# Substitutions in a nanobody designed against SpoVG

The target is the bacterial septation protein SpoVG.

Target sequence: MIKILKYRAVNKPPLVGFLDIEIDAWNLEIRDLSMIQMDGKRWFNLPTRPYTNENGEKKYAPIVKFTEDAVKKRFLSAVGHAFDEYCRLHQ

Starting nanobody, numbered sequentially rather than by an antibody scheme: QVQLQESGGGLVQAGGSLRLSCAASGSSLVFWAMGWYRQAPGKQRELVAVIVQERTRYADSVKGRFTISRDNAKNTVYLQMDSLRPEDTAVYYCNAIVISKGVYDYWGQGTQVTVSS

The predicted pose of the binder on its target:
């Protein structure tokens, strides 16, 4: 089960805010997931850090990465459901 | 200090094309997102296209006609605008977001795009 520990709103579109989550089965906190929204469509990104690659390209890279895309999609879908429940309980 | 400067705006006939550029100067920052907004007279500013990391998104009104792209080595974002319509007439603004100790956004001063019928 995924539980929302904290939500921090940021009004800098398309960035809506950040989430800290807990994965109960692992006793694991993941902090600073980002929530993005454009045209009523919402998605989440895993936490990232800036880096510059060997070609001079400035990018953000995930700190936490799933090795299978299907697992990532299910995980981020579960984060979305947990966030909706969090909002219902906290109004 | 980060400064965003748009270029490439102008007057074009309907059905024509323009390419906007926005360069970030005075900065070694890595932008988490870059994008384009537009504001027509008497309307609210609207998000047109955005790149968040490597994922692109478009407003429904421009999908299939506009293409956003980015040169991460130059900290430059582009908007290729094809099949232009009079309703695309607006001031177009570049925007960028940095995530560091805090979340900061930066805006250009805008470039006028006018599409004549």
């Amino acid at each position: 089960m995924i539980k929302i520990l904290k939500y921090r709103a940021v009004n800098k579109p398309p960035l809506v805010g950040f989430l800290d989550i807990e994965i109960d089965a692992w006793n694991l906190e993941i902090r600073d997931l980002s929530m993005i929204q454009m045209d009523g469509k919402r998605w989440f990104n895993l936490p990232t850090r800036p880096y510059t690659n060997e070609n001079g390209e400035k990018k953000y890279a995930p700190i936490v990465k799933f090795t299978e895309d299907a697992v990532k999609k299910r995980f981020l879908s579960a984060v979305g459901h947990a966030f909706d429940e969090y909002c219902r309980l906290h109004q | 200090q980060v400064q965003l400067q748009e270029s490439g705006g102008g007057l074009v006939q309907a059905g024509g094309s323009l390419r906007l550029s926005c360069a970030a100067s005075g900065s070694s920052l890595v932008f988490w997102a870059m994008g384009w907004y537009r504001q027509a007279p008497g309307k609210q500013r609207e998000l047109v296209a955005v790149i968040v990391q490597e994922r692109t998104r478009y407003a429904d009104s421009v999908k299939g006609r506009f293409t956003i792209s980015r040169d991460n080595a130059k900290n430059t974002v582009y908007l290729q605008m094809d099949s232009l319509r009079p309703e695309d007439t607006a001031v177009y603004y570049c925007n960028a977001i940095v995530i560091s100790k805090g979340v900061y956004d930066y805006w250009g001063q805008g470039t006028q795009v006018t599409v004549s019928s």

Every structure and outcome here is computed, and none is measured.

## V30->G

With V30->G in CDR1, the predicted effect is positive. The valine lies against target P50, K58, K59 and Y60. Glycine gives up this packing but keeps the backbone hydrogen bond to target Y60, and binder L29 now meets target P50. Removing a branched side chain may let the loop settle more comfortably. This design becomes the parent.

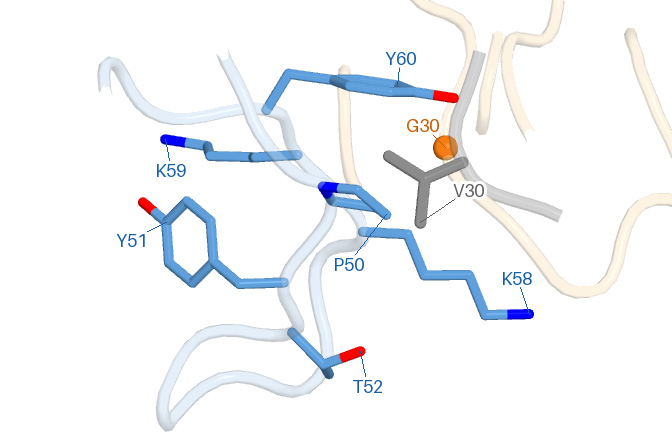
V30->G near target P50, K58, K59 and Y60, with the old side chain gray, the new one orange and target residues blue. Here and below, any dashes link polar atoms that lie close in one sampled model; the text counts only contacts that most of the models share.

## S28->N/F31->W/Q53->R/Y104->K

Predicted binding is much weaker after S28->N/F31->W/Q53->R/Y104->K. In CDR2, R53 rests on target T48 but lacks the glutamine's light contacts with target N45 and Y60. Binder N28 and W31 remain marginal, K104 drifts from target K12, and L29 loses target P50. Added positive charge may suit this lysine-bearing surface poorly.

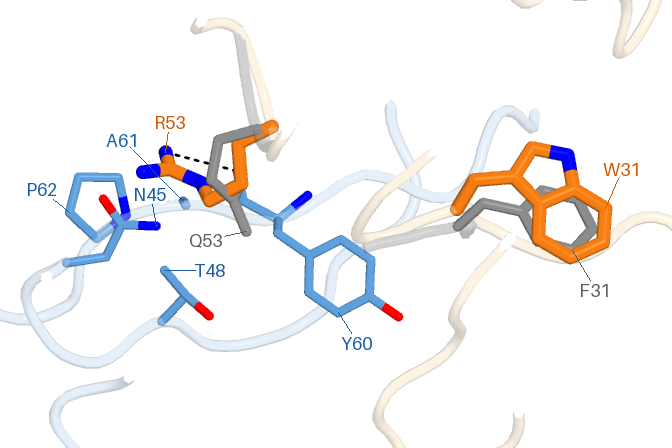
Q53->R and F31->W beside target N45, T48 and Y60.

## S28->N/R57->T/Y58->F/V103->Q

The trial of S28->N/R57->T/Y58->F/V103->Q has a strongly negative predicted effect, and the nanobody cannot be placed reliably. In the parent, R57 in CDR2 leans on target W43, while V103 in CDR3 sits among target V10, K12, L15 and F18. A polar amide in that largely hydrophobic patch is a plausible cause, though not an isolated one.

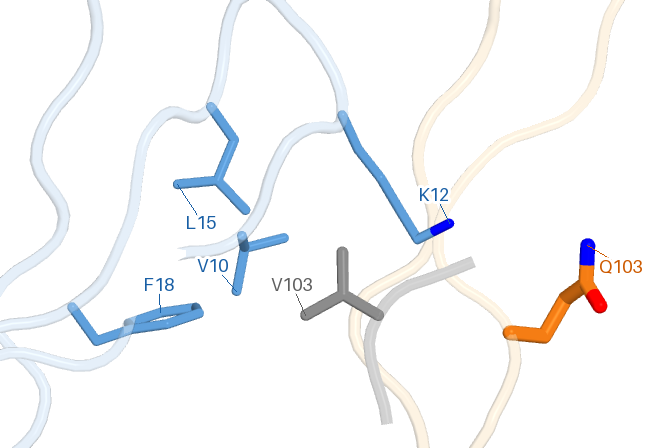
V103->Q, laid onto the parent's pose, with target V10, K12, L15 and F18.

## R57->S/V103->I/Y104->W

For R57->S/V103->I/Y104->W, predicted binding is weaker. Binder S57 still reaches target W43, but I103 loses target L15, and W104 makes no lasting contact. Since isoleucine preserves the hydrophobic character of valine, shape may matter here as well as chemistry.

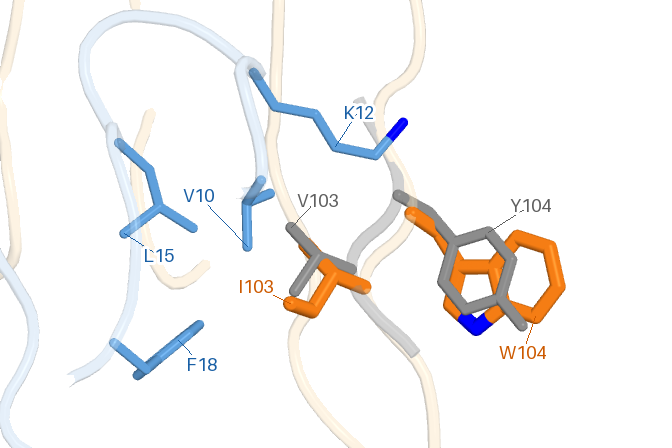
V103->I and Y104->W near target V10, K12, L15 and F18.

## L29->I/G30->H/I97->F/I99->K

Combining L29->I/G30->H/I97->F/I99->K makes predicted binding far weaker and leaves the pose uncertain. Histidine restores bulk where glycine is favored, and lysine puts a charge where binder I99, in CDR3, lies against target F18. Either could disturb the backbone hydrogen bonds that these positions make to target Y60.

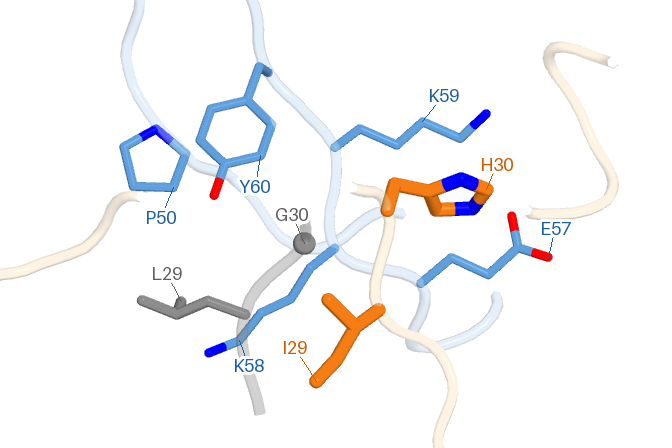
G30->H and L29->I near target P50, K58, K59 and Y60.

## Q53->Y/A59->W/I99->V

The predicted effect of Q53->Y/A59->W/I99->V is negative. Binder Y53 presses against target T48, Y60 and P62, W59 meets target D39, and V99 retains the isoleucine's interactions. The contacts do not explain the decline, and they show that added packing need not improve a design.

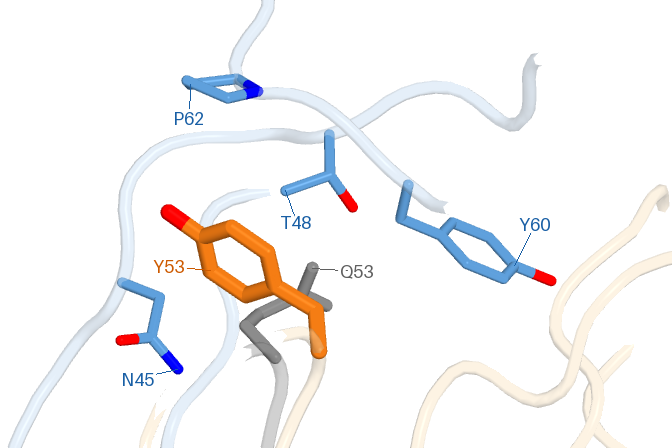
Q53->Y among target N45, T48, Y60 and P62.

## S28->E/Q53->L/R57->Y/D105->E

With S28->E/Q53->L/R57->Y/D105->E, predicted binding is stronger. Binder L53 fits closely against target N45, T48 and Y60, which glutamine only grazes, and Y57 covers target I36 as well as W43. Binder E28 stays peripheral, E105 touches target K12 without the aspartate's salt bridge, and V52 loses target W43.

Better burial of nonpolar surface by CDR2 is a reasonable explanation, although no substitution can be credited alone. All four pass into the new parent.

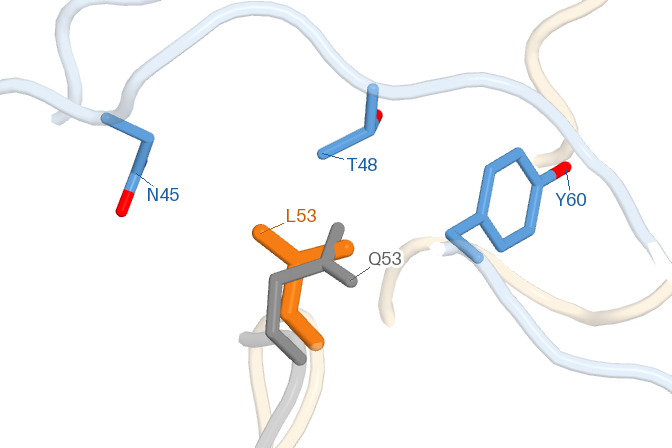
Q53->L beside target N45, T48 and Y60.

## E28->W/L29->E/Y57->G

A large negative effect is predicted for E28->W/L29->E/Y57->G. Glycine removes the ring that covers target I36 and W43, and binder E29 only skims target P50. The backbone hydrogen bond to target K58 shifts from binder S27 to W28, and E54 loses a salt bridge to target K59. Binder V52 and R55 now reach target W43, apparently without making up for the losses.

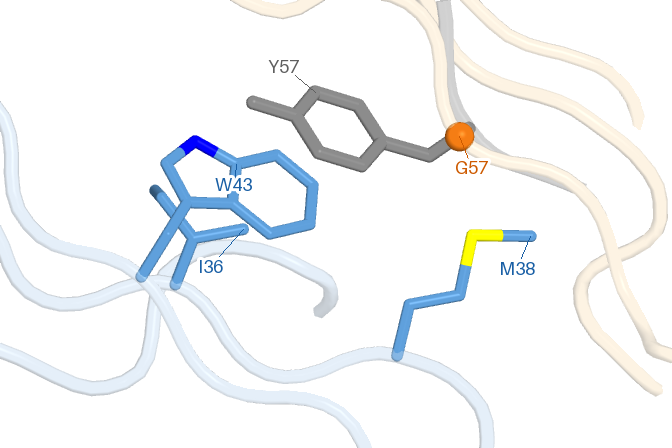
Y57->G near target I36, M38 and W43.

## Y58->A/N95->F/I99->D

Predicted binding becomes much weaker with Y58->A/N95->F/I99->D. Binder D99 keeps the backbone hydrogen bond to target Y60 but loses target F18, whose ring is a poor partner for a carboxylate. Although binder F95 gains target P14, A58 falls out of contact, Y57 loses target I36, and I97 loses target K12. The damage may therefore be spread over both loops.

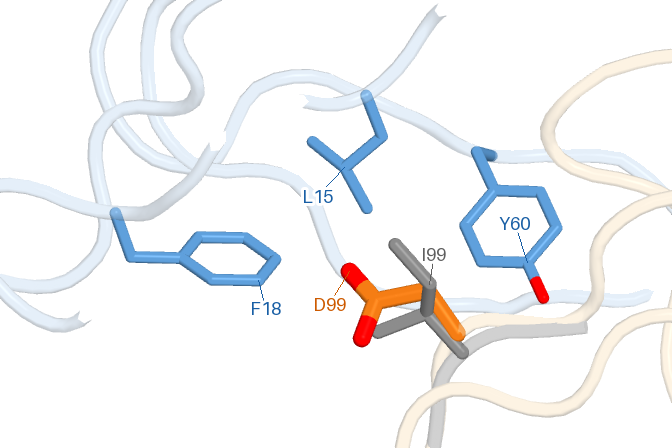
I99->D with target L15, F18 and Y60.

## R55->S/Y58->I/I97->F

The set R55->S/Y58->I/I97->F gives stronger predicted binding and becomes the parent. In CDR3, F97 keeps the contact with target K12 and adds P14, a natural partner because proline stacks well against aromatic rings. Binder position 55 has no persistent contact before or after, and position 58 still only brushes target M38 and D39.

The ring may account for the gain, but it is not tested alone and also appears in an earlier rejected combination. The gain comes despite lost contacts between binder W32 and target I36, binder E54 and target K59, and binder V103 and target K12.

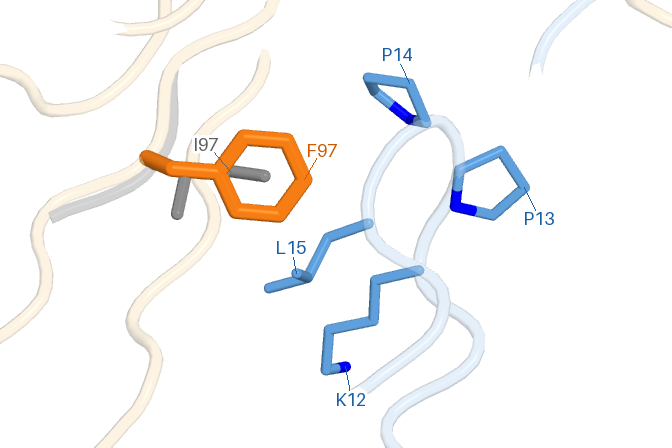
I97->F beside target K12, P13, P14 and L15.

## G30->D/V52->Y/L53->T/I99->F

For G30->D/V52->Y/L53->T/I99->F, the predicted effect is sharply negative, and no dependable complex emerges. Tyrosine may crowd the place where binder V52 meets target I36, while threonine offers less nonpolar surface than L53. Both binder positions that hydrogen-bond to target Y60 also change, so the cause remains open.

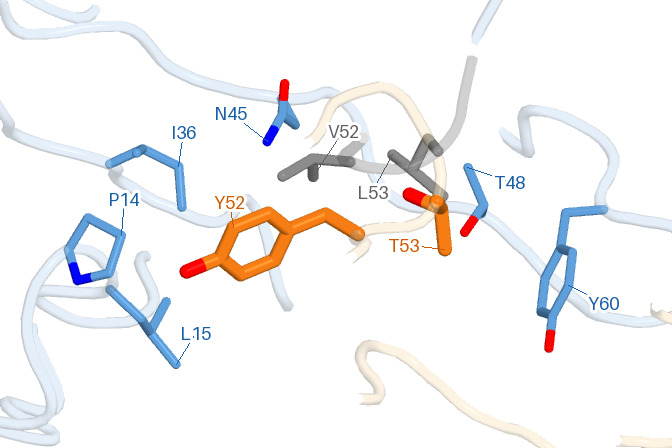
V52->Y and L53->T near target I36, N45, T48 and Y60.

## G30->D/F31->V/V98->L/V103->Y

Introducing G30->D/F31->V/V98->L/V103->Y leaves predicted binding far weaker, with the binder's position unresolved. Binder F31 and V98 only graze target Y60 in the parent. Aspartate again displaces the favored glycine, and tyrosine may be too large for the space V103 fills among target V10, L15 and F18.

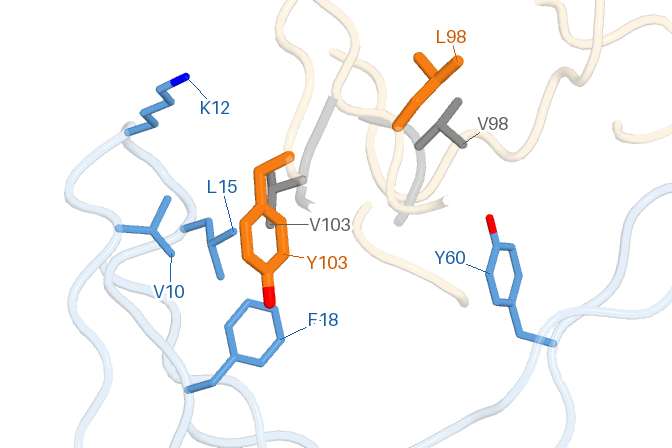
V103->Y and V98->L with target V10, L15, F18 and Y60.

## F31->L/E54->R/Y57->L

The predicted effect of F31->L/E54->R/Y57->L is strongly negative, and the model offers no trustworthy arrangement. Leucine may cover target I36 and W43 less well than the flat ring of binder Y57. The trial also removes the ring at binder position 31 and puts a positive charge near target K59, either of which could contribute.

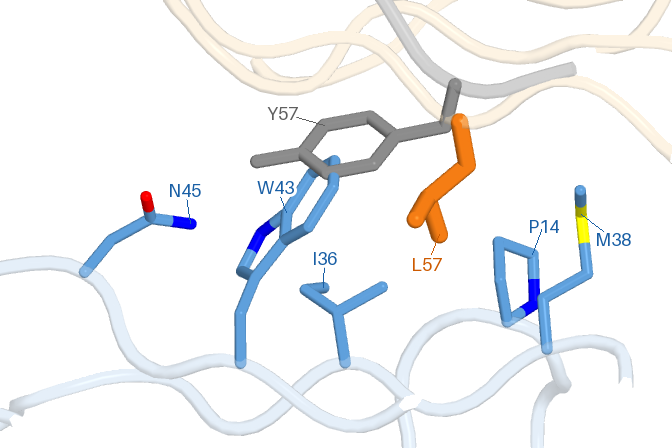
Y57->L near target I36, M38 and W43.

## S27->D/F31->Y/L53->Y/E105->S

After S27->D/F31->Y/L53->Y/E105->S, predicted binding is much weaker. Binder Y53 keeps the leucine's partners and Y31 stays marginal. However, D27 loses the backbone hydrogen bond to target K58, and S105 cannot make the salt bridge to target K12 that E105 forms in the current parent.

Binder L29 and Y57 also lose target P50 and I36, respectively. New contacts from binder A73 to target E57 and from the backbone of binder V103 to target K12 seem insufficient compensation.

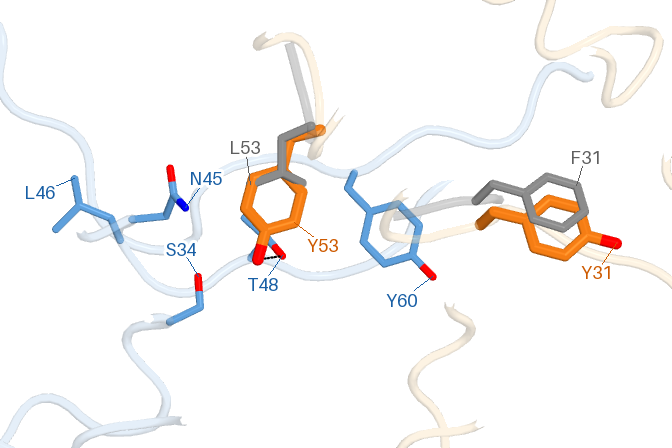
L53->Y and F31->Y near target N45, T48 and Y60.

## W32->F

On its own, W32->F in CDR1 has a large negative predicted effect. Tryptophan spans target L15, S34 and Y60, whereas phenylalanine retains only Y60. The site appears to need the full breadth of the indole, so even this conservative substitution is costly.

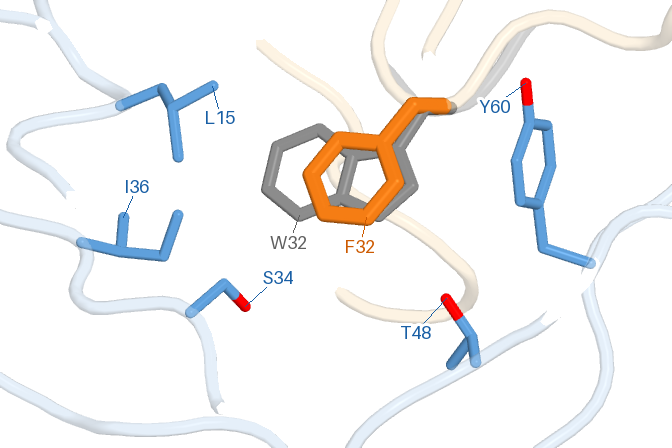
W32->F among target L15, S34 and Y60.

## F31->V

Predicted binding is far weaker with the single substitution F31->V. Both side chains make only glancing contact with target Y60, so direct contacts explain little. Binder F97 loses target P14, which suggests that F31 helps hold the loops in shape. This substitution may also have contributed to the earlier decline with G30->D/F31->V/V98->L/V103->Y.

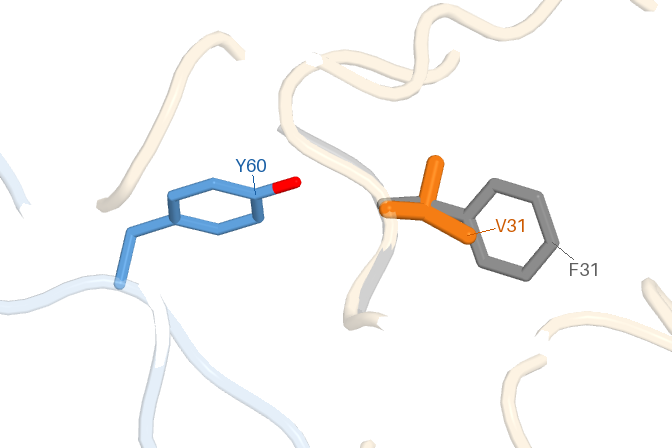
F31->V beside target Y60.

## S27->P/L29->V/A59->D/F97->Y

Together, S27->P/L29->V/A59->D/F97->Y have a strongly negative predicted effect. Binder Y97 preserves the ring's packing and adds hydrogen bonds to the backbone of target K12 and P13. In CDR1, however, P27 loses the hydrogen bond to target K58 and the shorter V29 loses target P50. Binder D59 also brings a like charge close to target D39. These costs may mask any benefit from the tyrosine.

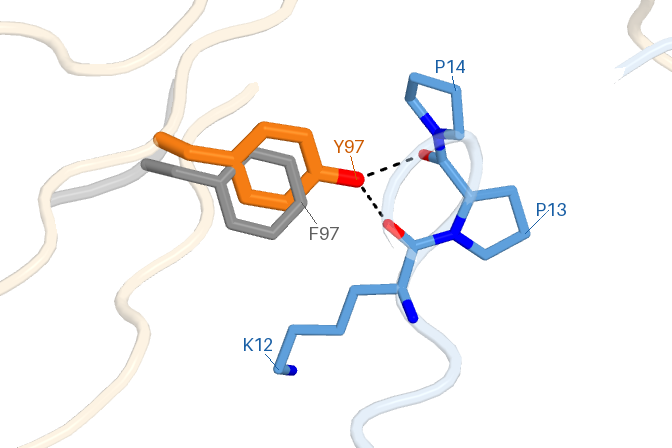
F97->Y with target K12, P13 and P14.

## L53->E

The lone substitution L53->E makes predicted binding much weaker. Glutamate hydrogen-bonds to target T48 and still lies against T48 and Y60, but loses N45. Binder E54 also regains its salt bridge to target K59. The cost of stripping water from a carboxylate at position 53 probably outweighs these polar gains.

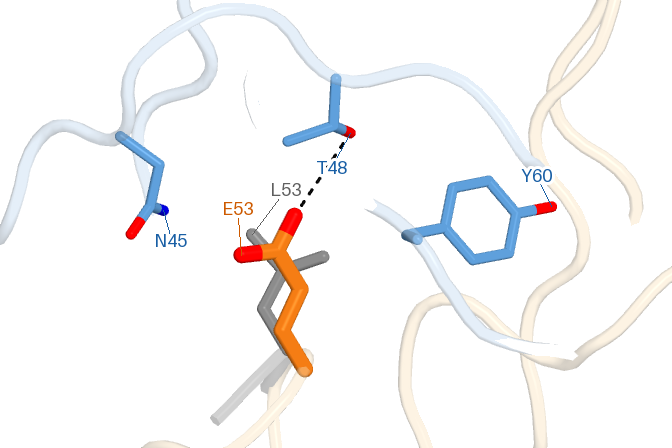
L53->E beside target N45, T48 and Y60.

## G30->F/V52->A/V103->D

With G30->F/V52->A/V103->D, the predicted effect is heavily negative, and the binding mode is undetermined. Phenylalanine adds bulk at the CDR1 glycine, alanine shortens the side chain that meets target I36, and aspartate brings charge to target V10, L15 and F18. Each is a plausible liability.

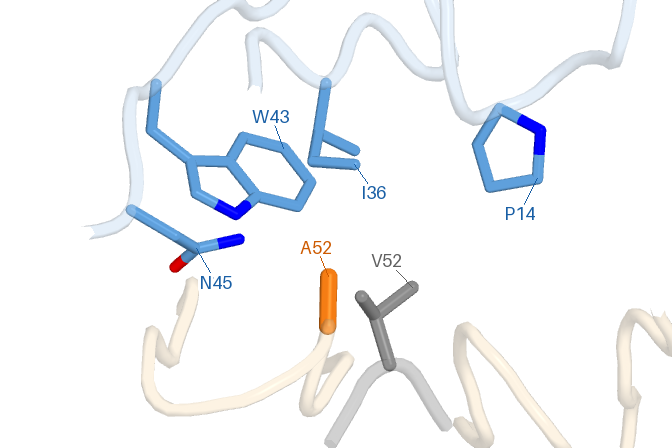
V52->A near target P14, I36 and W43.

## What the predictions favor against SpoVG

The best design carries S28->E/V30->G/Q53->L/R55->S/R57->Y/Y58->I/I97->F/D105->E. Its predicted binding is far stronger than that of the starting nanobody, and its interface is modelled with confidence.

Final sequence: QVQLQESGGGLVQAGGSLRLSCAASGSELGFWAMGWYRQAPGKQRELVAVIVLESTYIADSVKGRFTISRDNAKNTVYLQMDSLRPEDTAVYYCNAFVISKGVYEYWGQGTQVTVSS

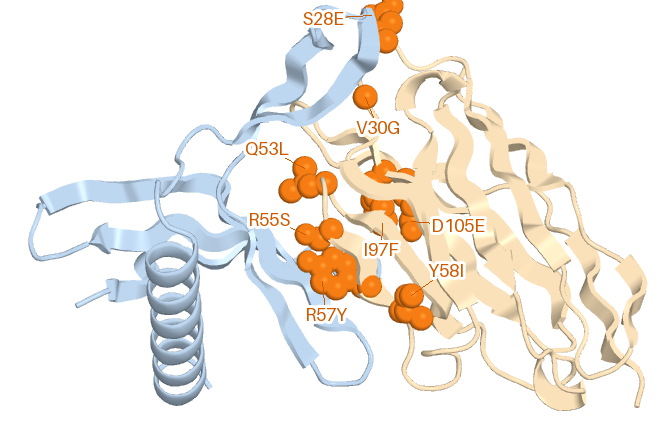
The whole final complex, with the target pale blue, the binder pale orange and side chains that differ from the start as orange spheres.

The predictions favor backbone hydrogen bonds to the target's K58–Y60 strand, supported by well-fitted hydrophobic side chains. Binder S27 bonds to target K58, and binder G30 and I99 bond to target Y60. Single substitutions give the clearest preferences in the binder: glycine over valine at 30, phenylalanine over valine at 31, tryptophan over phenylalanine at 32, and uncharged leucine over glutamate at 53.

Combined substitutions give more tentative guidance. They favor a leucine at binder position 29 for target P50, a valine at 52 and an aromatic ring at 57 for target I36 and W43, and an isoleucine at 99. They also favor a ring at 97 against target K12 and P14, a compact valine at 103 for target V10, L15 and F18, and an acid at 105 for target K12. The unvaried framework contributes too, with binder Y37, L47 and D60 engaging target P13, P14, M38, D39 and K41.

The predictions argue against bulk at binder position 30, smaller side chains at 31 and 32, and charge at 53, 99 or 103. They also caution against judging a design by its new hydrogen bonds or salt bridges, since these repeatedly accompany weaker predicted binding when hydrophobic contacts are lost.